# Side-chain replacements in a nanobody against a Toprim domain-containing protein

The nanobody covers a largely helical surface of a Toprim domain-containing protein from Bacillota, where aliphatic side chains lie among arginines and glutamates beside a loop bearing methionine and tyrosine. All structures and outcomes here reflect a computed view of the interface, not laboratory measurement.

Target sequence: MGGKVIIVEGKTDAERLKSILAEPVTFVLTHGTPGPRALEAIEALRADEVYVFVDADFSGERIRRAVAEALPEARHLFTRKMYREIATTPLVHLAEVLMRAHFAVDLKAVRRAVEAEAEADPELRQALRRLYVRERRKPR

Starting nanobody: QVQLQESGGGLVQAGGSLRLSCAASGSIADALYVTWYRQAPGKQREWVATMLAIGVTFYASSVEGRFTLSRDNAKNTVYLQMNSLKPEDTAVYYCNLRIAKTSYWGQGTQVTVSS

A model of the two together, with the target as the first chain:
């Protein structure tokens, strides 16, 4: 088969990563810790590269351990320590992780994610209003 | 708790250049991105340019080709090189640093471009 495979925990994780990728990737969803049949199915894909990108929690660690035992050449992707779940990690950081691992990333999708976050962030919107007022000379 | 300080603003004639600096009190290595915004009196905030942690840059169409982002990680500083300045570029320029879900802002630096 060739190509790249990313093992993720759930469909939402896969969709978030797919939204910023600019190359074909096969996603394999786990339903908890993968058993021998699931790991054999991954091997049967005959991918050129296998990656594990799961949450930074106890269930994710169990998945990584199972994959590492069965597929020792699999590469493990990690977010920075301050992020736990892929579902809540900013898309711009997921893009950073993928780019450092040499995936092609859709930079237009990443730009839209940054713009949407800035527009939708109440703290950012409030901060901008405060800075505007502070930088303008106020009538006294 | 990261503090940002913009500098490098001032008065310049149209066609001139300025380099803005955004110096952070701590490491910028954990930043998701650094963004420059600008706001002229009586106008809405305008996004100018964004640099991602991995160094990829995006520019507003109004400044593309004229403005260039760069950074010096050792100095925890981001730069905005502004060339071919126009009177329409007159604004207060703000640096924004995004770390996780928290945004940090500087106080702004005034850029005034005379005709």
């Amino acid at each position: 088969m060739g190509g790249k495979v990313i093992i993720v925990e759930g469909k939402t994780d896969a969709e978030r990563l797919k939204s910023i990728l600019a190359e074909p990737v096969t996603f394999v969803l786990t339903h908890g810790t993968p058993g021998p049949r699931a790991l054999e199915a991954i091997e049967a894909l005959r991918a050129d590269e296998v990656y594990v990108f799961v949450d930074a929690d106890f269930s994710g660690e169990r998945i990584r351990r199972a994959v590492a035992e069965a597929l020792p050449e699999a590469r493990h992707l990690f977010t920075r320590k301050m992020y736990r779940e892929i579902a809540t990690t900013p898309l711009v950081h997921l893009a950073e992780v993928l780019m450092r691992a040499h995936f092609a990333v859709d930079l237009k999708a990443v730009r839209r994610a940054v713009e949407a976050e800035a527009e939708a962030d109440p703290e950012l919107r409030q901060a901008l209003r405060r800075l505007y007022v502070r930088e303008r000379r106020k009538p006294r | 708790q990261v503090q940002l300080q913009e500098s490098g603003g001032g008065l310049v004639q149209a066609g001139g250049s300025l380099r803005l600096s955004c110096a952070a009190s701590g490491s910028i290595a954990d930043a998701l991105y650094v963004t420059w915004y600008r706001q002229a009196p009586g106008k809405q905030r305008e996004w100018v340019a964004t640099m991602l942690a991995i160094g990829v840059t995006f520019y507003a169409s109004s400044v593309e080709g004229r403005f260039t982002l760069s950074r010096d990680n050792a100095k925890n500083t981001v730069y905005l090189q502004m060339n071919s300045l126009k009177p329409e570029d007159t604004a207060v320029y703000y640096c924004n640093l995004r770390i996780a879900k928290t945004s940090y802002w500087g106080q702004g630096t005034q850029v005034t471009v005379s005709s």

Residues are numbered sequentially along each chain, not by an antibody scheme. Every replacement is in the binder, and each design is built from and compared with the parent, the best design so far.

## Design 1: Val29

Consider valine in place of Ala29, in CDR1. Relative to the parent, predicted affinity is essentially unchanged. The backbone hydrogen bond to target Arg80 gives way to a glancing contact, and binder Arg98 loses its salt bridge to target Glu117. The larger side chain finds no new packing, and the parent is retained.

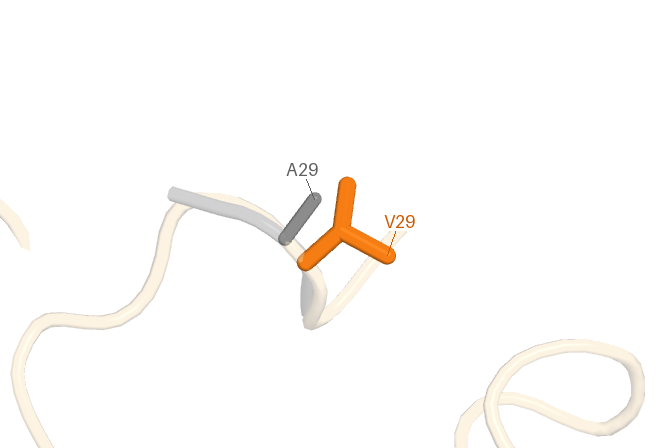
Valine (orange) in place of Ala29 (gray), with no target residue (otherwise blue) near enough to be drawn. These views use one predicted model apiece and draw its polar contacts as dashes; the text follows the consensus of the predictions, so the two can differ.

## Design 2: Asp33 and Val100

The change is aspartate in place of Tyr33 (CDR1) and valine in place of Ala100 (CDR3), and the modelled hold is far looser. In the parent, Tyr33 lies against target Val92 and Val114 and hydrogen-bonds to Glu117, while Ala100 meets target Met82 and Tyr83. The variant cannot be placed reliably. A carboxylate near Glu117 may be repelled, but neither replacement is isolated, and both are dropped.

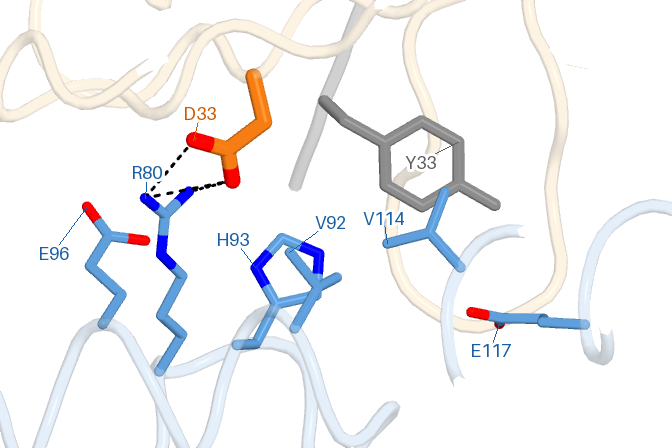
Aspartate in place of Tyr33, with target residues including Val92, Val114 and Glu117.

## Design 3: Pro53 and Tyr58

For the variant with proline in place of Ala53 and tyrosine in place of Phe58, both in CDR2, predicted binding strength shrinks sharply. Ala53 only grazes the target, whereas Phe58 rests on target Leu107 and Arg111. No dependable pose emerges for the variant, which is discarded. Proline could distort the loop, or the added hydroxyl could be costly to bury.

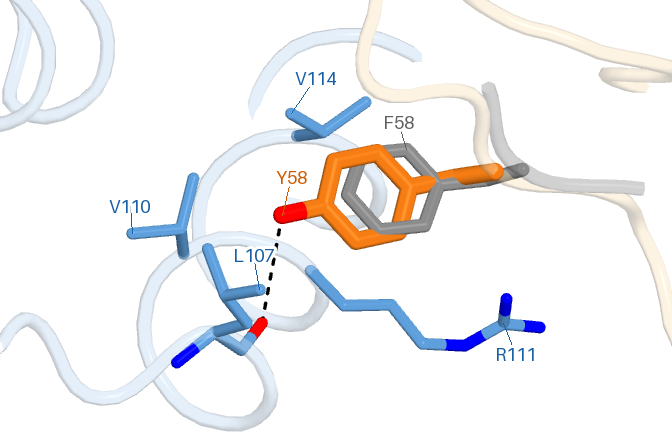
Tyrosine in place of Phe58, with target Leu107, Val110, Arg111 and Val114.

## Design 4: Met32

With methionine in place of Leu32, in CDR1, the binder's hold is expected to loosen. Leucine nestles among target Tyr83, Pro90, Val92 and His93; methionine keeps only His93. Binder Asp30, Tyr33 and Val56 also lose contacts, although the framework gains some. Branched leucine, which stays, probably fits this patch better than a flexible, linear side chain.

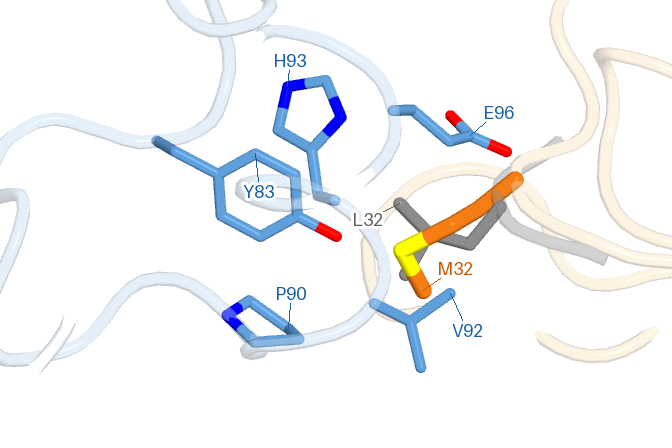
Methionine in place of Leu32, with target Tyr83, Pro90, Val92, His93 and Glu96.

## Design 5: Pro101

Introducing proline in place of Lys101, in CDR3, raises predicted affinity. Lysine merely brushes target Asp121 and Glu123, proline has no consistent partner, and binder Leu32 and Leu52 lose their packing against target Val92. The contacts do not explain the gain, though proline may restrict the loop to a useful shape. This design becomes the parent.

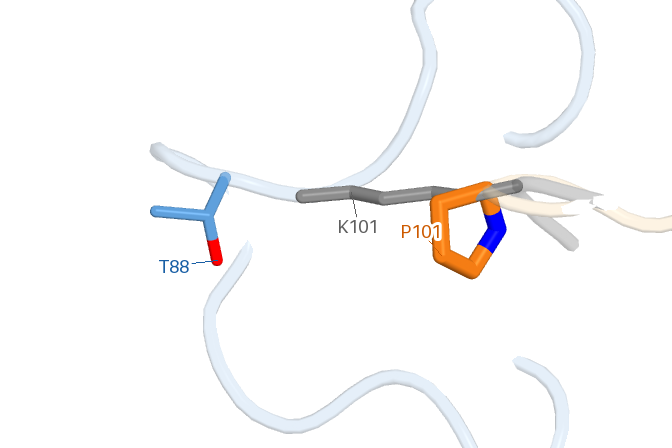
Proline in place of Lys101, with target Thr88.

## Design 6: Asp100

Consider aspartate in place of Ala100, in CDR3. Computed affinity stays about level with the parent's. Alanine by now only skims the target, whereas aspartate lies against target Tyr83 and hydrogen-bonds to it, and binder Leu52 regains target Val92. The cost of desolvating a carboxylate may offset these gains. The parent is unchanged.

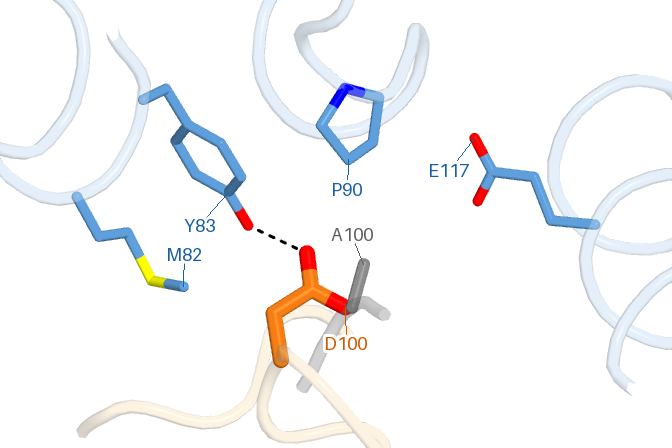
Aspartate in place of Ala100, with target Met82, Tyr83, Pro90 and Glu117.

## Design 7: Asp32, Val54 and Tyr96

The change is aspartate in place of Leu32, valine in place of Ile54 and tyrosine in place of Asn96, one in each CDR. The predicted hold is much looser. Asp32 trades packing against target Tyr83, Pro90 and His93 for a salt bridge to Arg80. Val54 keeps isoleucine's partners, and Tyr96 engages target Asp121 and Leu124. Loss of leucine is a plausible cause, given the methionine result, but is not isolated here. None is kept.

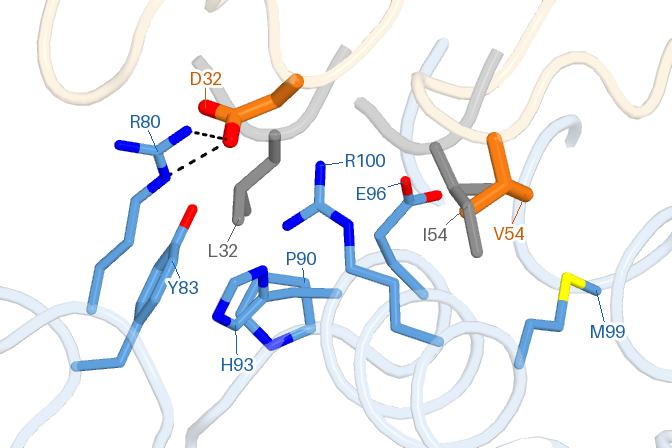
Valine in place of Ile54 and aspartate in place of Leu32, with target residues including Arg80, His93, Met99 and Arg100.

## Design 8: Ile52, Asp100 and Asp103

For the variant with isoleucine in place of Leu52 (CDR2) and aspartates in place of Ala100 and Ser103 (CDR3), modelled binding strength grows. The pose shifts, and three marginal positions become engaged. Ile52 sits against target Val92, Asp100 bonds to target Tyr83 and Arg129, and Asp103 forms salt bridges with target Arg125 and Arg129 and a backbone hydrogen bond to Gln126.

Charge complementarity with this basic helix plausibly helps. Since Asp100 alone makes little difference, the gain appears to need at least one of its companions. All three pass into the new parent.

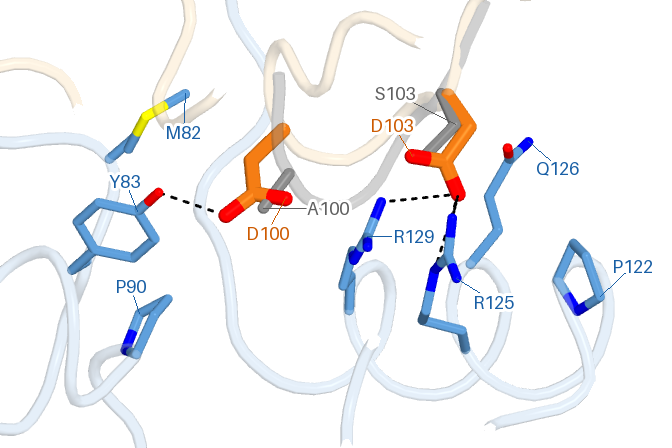
Aspartates in place of Ala100 and Ser103, with the old binder laid onto the new pose and target residues including Tyr83, Arg125, Gln126 and Arg129.

## Design 9: Tyr54 and Leu58

With tyrosine in place of Ile54 and leucine in place of Phe58, the hold is predicted to loosen greatly. The binder adopts a different pose: position 54 moves from target Met99 and Arg100 to Ala118 and Arg129, and position 58 leaves target Leu107, Val110, Arg111 and Val114 for Val92 and Glu96. The original CDR2 pair, which is retained, may help set the binder's orientation.

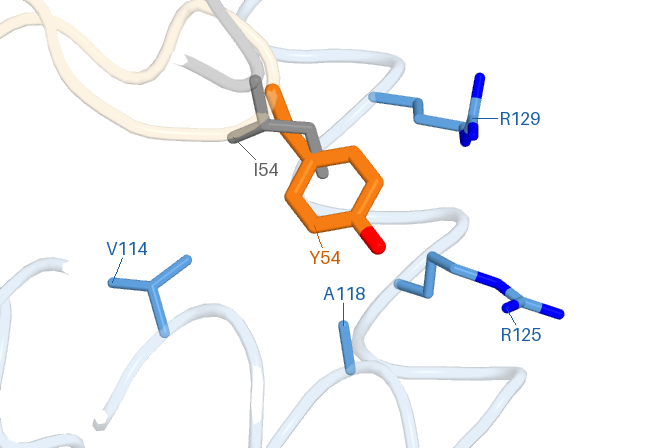
Tyrosine in place of Ile54, with the old binder laid onto the new pose and target Val114, Ala118, Arg125 and Arg129.

## Design 10: His33, Val101 and Tyr103

Introducing histidine in place of Tyr33, valine in place of Pro101 and tyrosine in place of Asp103 lowers computed affinity. His33 keeps target Glu117 but loses Val92 and Arg129. Pro101 now lies against target Arg129, Arg130 and Val133, contacts that valine gives up. Tyr103 reaches target Glu117 and Pro122 but cannot form aspartate's salt bridges. Weaker engagement around Arg129 may underlie the decline, and the parent stands.

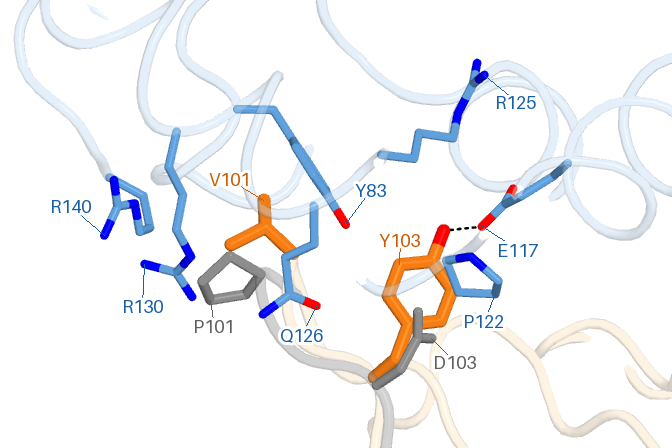
Tyrosine in place of Asp103 and valine in place of Pro101, with target residues including Glu117, Pro122, Arg125 and Gln126.

## Design 11: Leu52, Gly101 and Lys102

Consider leucine in place of Ile52, glycine in place of Pro101 and lysine in place of Thr102. Relative to the parent, predicted affinity is greatly lowered. Leu52 still meets target Val92, but glycine loses proline's contacts, and lysine finds no stable partner where threonine brushed the target. A more flexible CDR3 and a positive charge near target arginines could both contribute. The design is set aside.

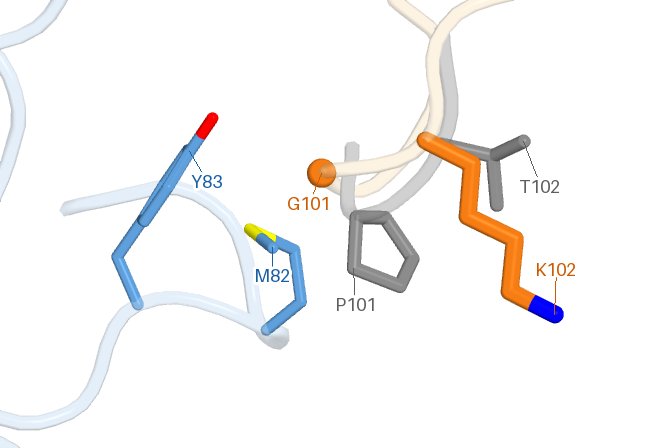
Glycine in place of Pro101 and lysine in place of Thr102, with the old binder laid onto the new pose and target Met82 and Tyr83.

## Design 12: Ile58

The change is isoleucine in place of Phe58, and the modelled hold is far looser. Phenylalanine spans target Leu107, Val110, Arg111 and Val114, while the variant has no trustworthy placement. This single CDR2 replacement suggests that hydrophobicity is not enough and that the ring's breadth matters. Phe58 stays.

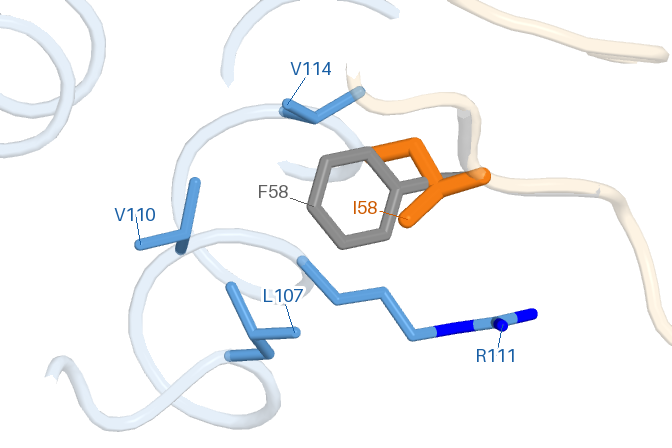
Isoleucine in place of Phe58, laid onto the parent's pose, with target Leu107, Val110, Arg111 and Val114.

## Design 13: Thr33 and Lys59

For the variant with threonine in place of Tyr33 (CDR1) and lysine in place of Tyr59 (CDR2), predicted binding strength grows. Threonine keeps target Val92 but gives up hydrogen bonds to Glu117 and Arg129. Position 59 bonds to target Arg111 through the backbone, as before. The contacts offer no clear reason for the gain; a smaller residue at 33 might relieve crowding, but either replacement could be responsible. Both are carried forward.

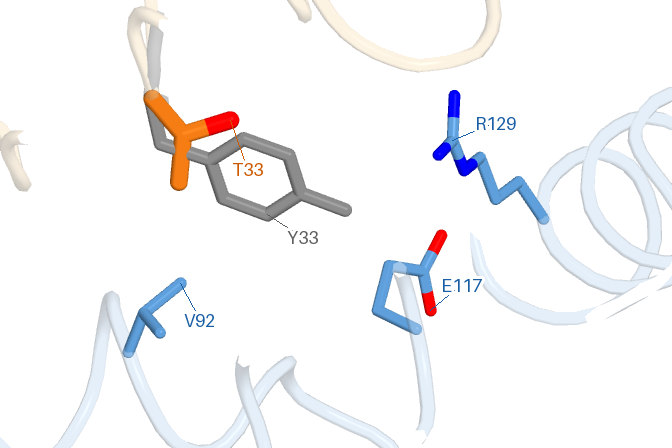
Threonine in place of Tyr33, with target Val92, Glu117 and Arg129.

## Design 14: Tyr32, Arg59 and Ala98

With tyrosine in place of Leu32, arginine in place of Lys59 and alanine in place of Arg98, the hold is expected to loosen sharply. Tyr32 loses target His93 while gaining hydrogen bonds to Glu117 and Arg129, and Arg59 preserves the backbone bond. In CDR3, Ala98 forfeits arginine's salt bridge to target Glu117 and its packing against Pro90 and Arg129. The losses at 32 and 98 are both plausible causes, and the parent is retained.

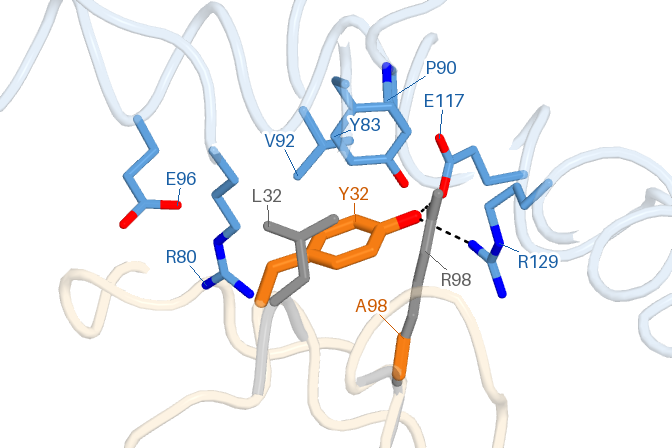
Tyrosine in place of Leu32 and alanine in place of Arg98, with target residues including Pro90, Val92, Glu117 and Arg129.

## Design 15: Thr56 and Asn103

Introducing threonine in place of Val56 (CDR2) and asparagine in place of Asp103 (CDR3) lowers predicted affinity. Threonine only grazes target Met99, against which valine rests. Asparagine makes a backbone hydrogen bond to target Gln126 but loses the salt bridges to Arg125 and Arg129. Both replacements roughly preserve shape, which points to lost hydrophobicity, lost charge or both. Neither is kept.

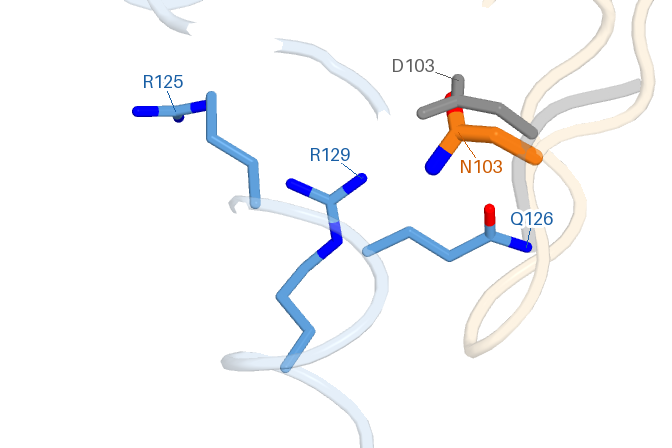
Asparagine in place of Asp103, with target Arg125, Gln126 and Arg129.

## The resulting nanobody and the target's preferences

Design 13 is the best overall, with predicted binding far stronger than at the start. It carries Thr33, Ile52, Lys59, Asp100, Pro101 and Asp103, and its interface is modelled with confidence.

Final sequence: QVQLQESGGGLVQAGGSLRLSCAASGSIADALTVTWYRQAPGKQREWVATMIAIGVTFKASSVEGRFTLSRDNAKNTVYLQMNSLKPEDTAVYYCNLRIDPTDYWGQGTQVTVSS

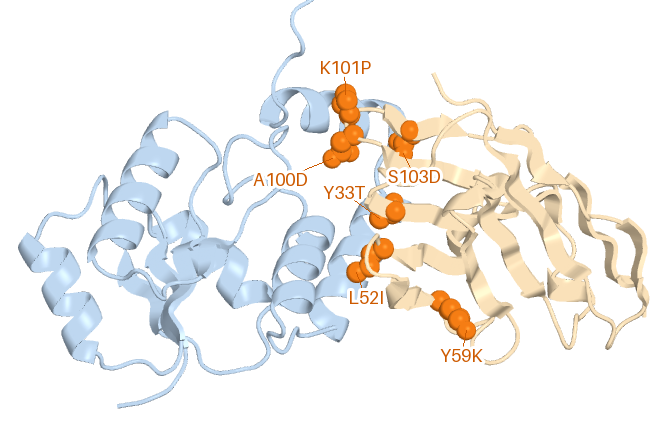
The final complex, with the target pale blue, the binder pale orange and side chains that differ from the start as orange spheres.

The predictions favor a closely fitted nonpolar core. Single replacements support phenylalanine at binder position 58, over the target helix from Leu107 to Val114, and leucine at 32, against target Pro90, Val92 and His93. Around them, compact branched residues at 33 and 52 meet target Val92, those at 54 and 56 meet Met99, and framework Trp47 covers target Val114 and Ala118.

In CDR3, the favored arrangement is proline at 101 amid complementary charges: arginine at 98 facing target Glu117, and aspartates at 100 and 103 facing the Arg125–Arg129 stretch. Support for these charges comes only from combined replacements. Designs that exchange Leu32 or Phe58, remove the proline or strip the CDR3 salt bridges fare worse in the predictions, even when they add hydrogen bonds.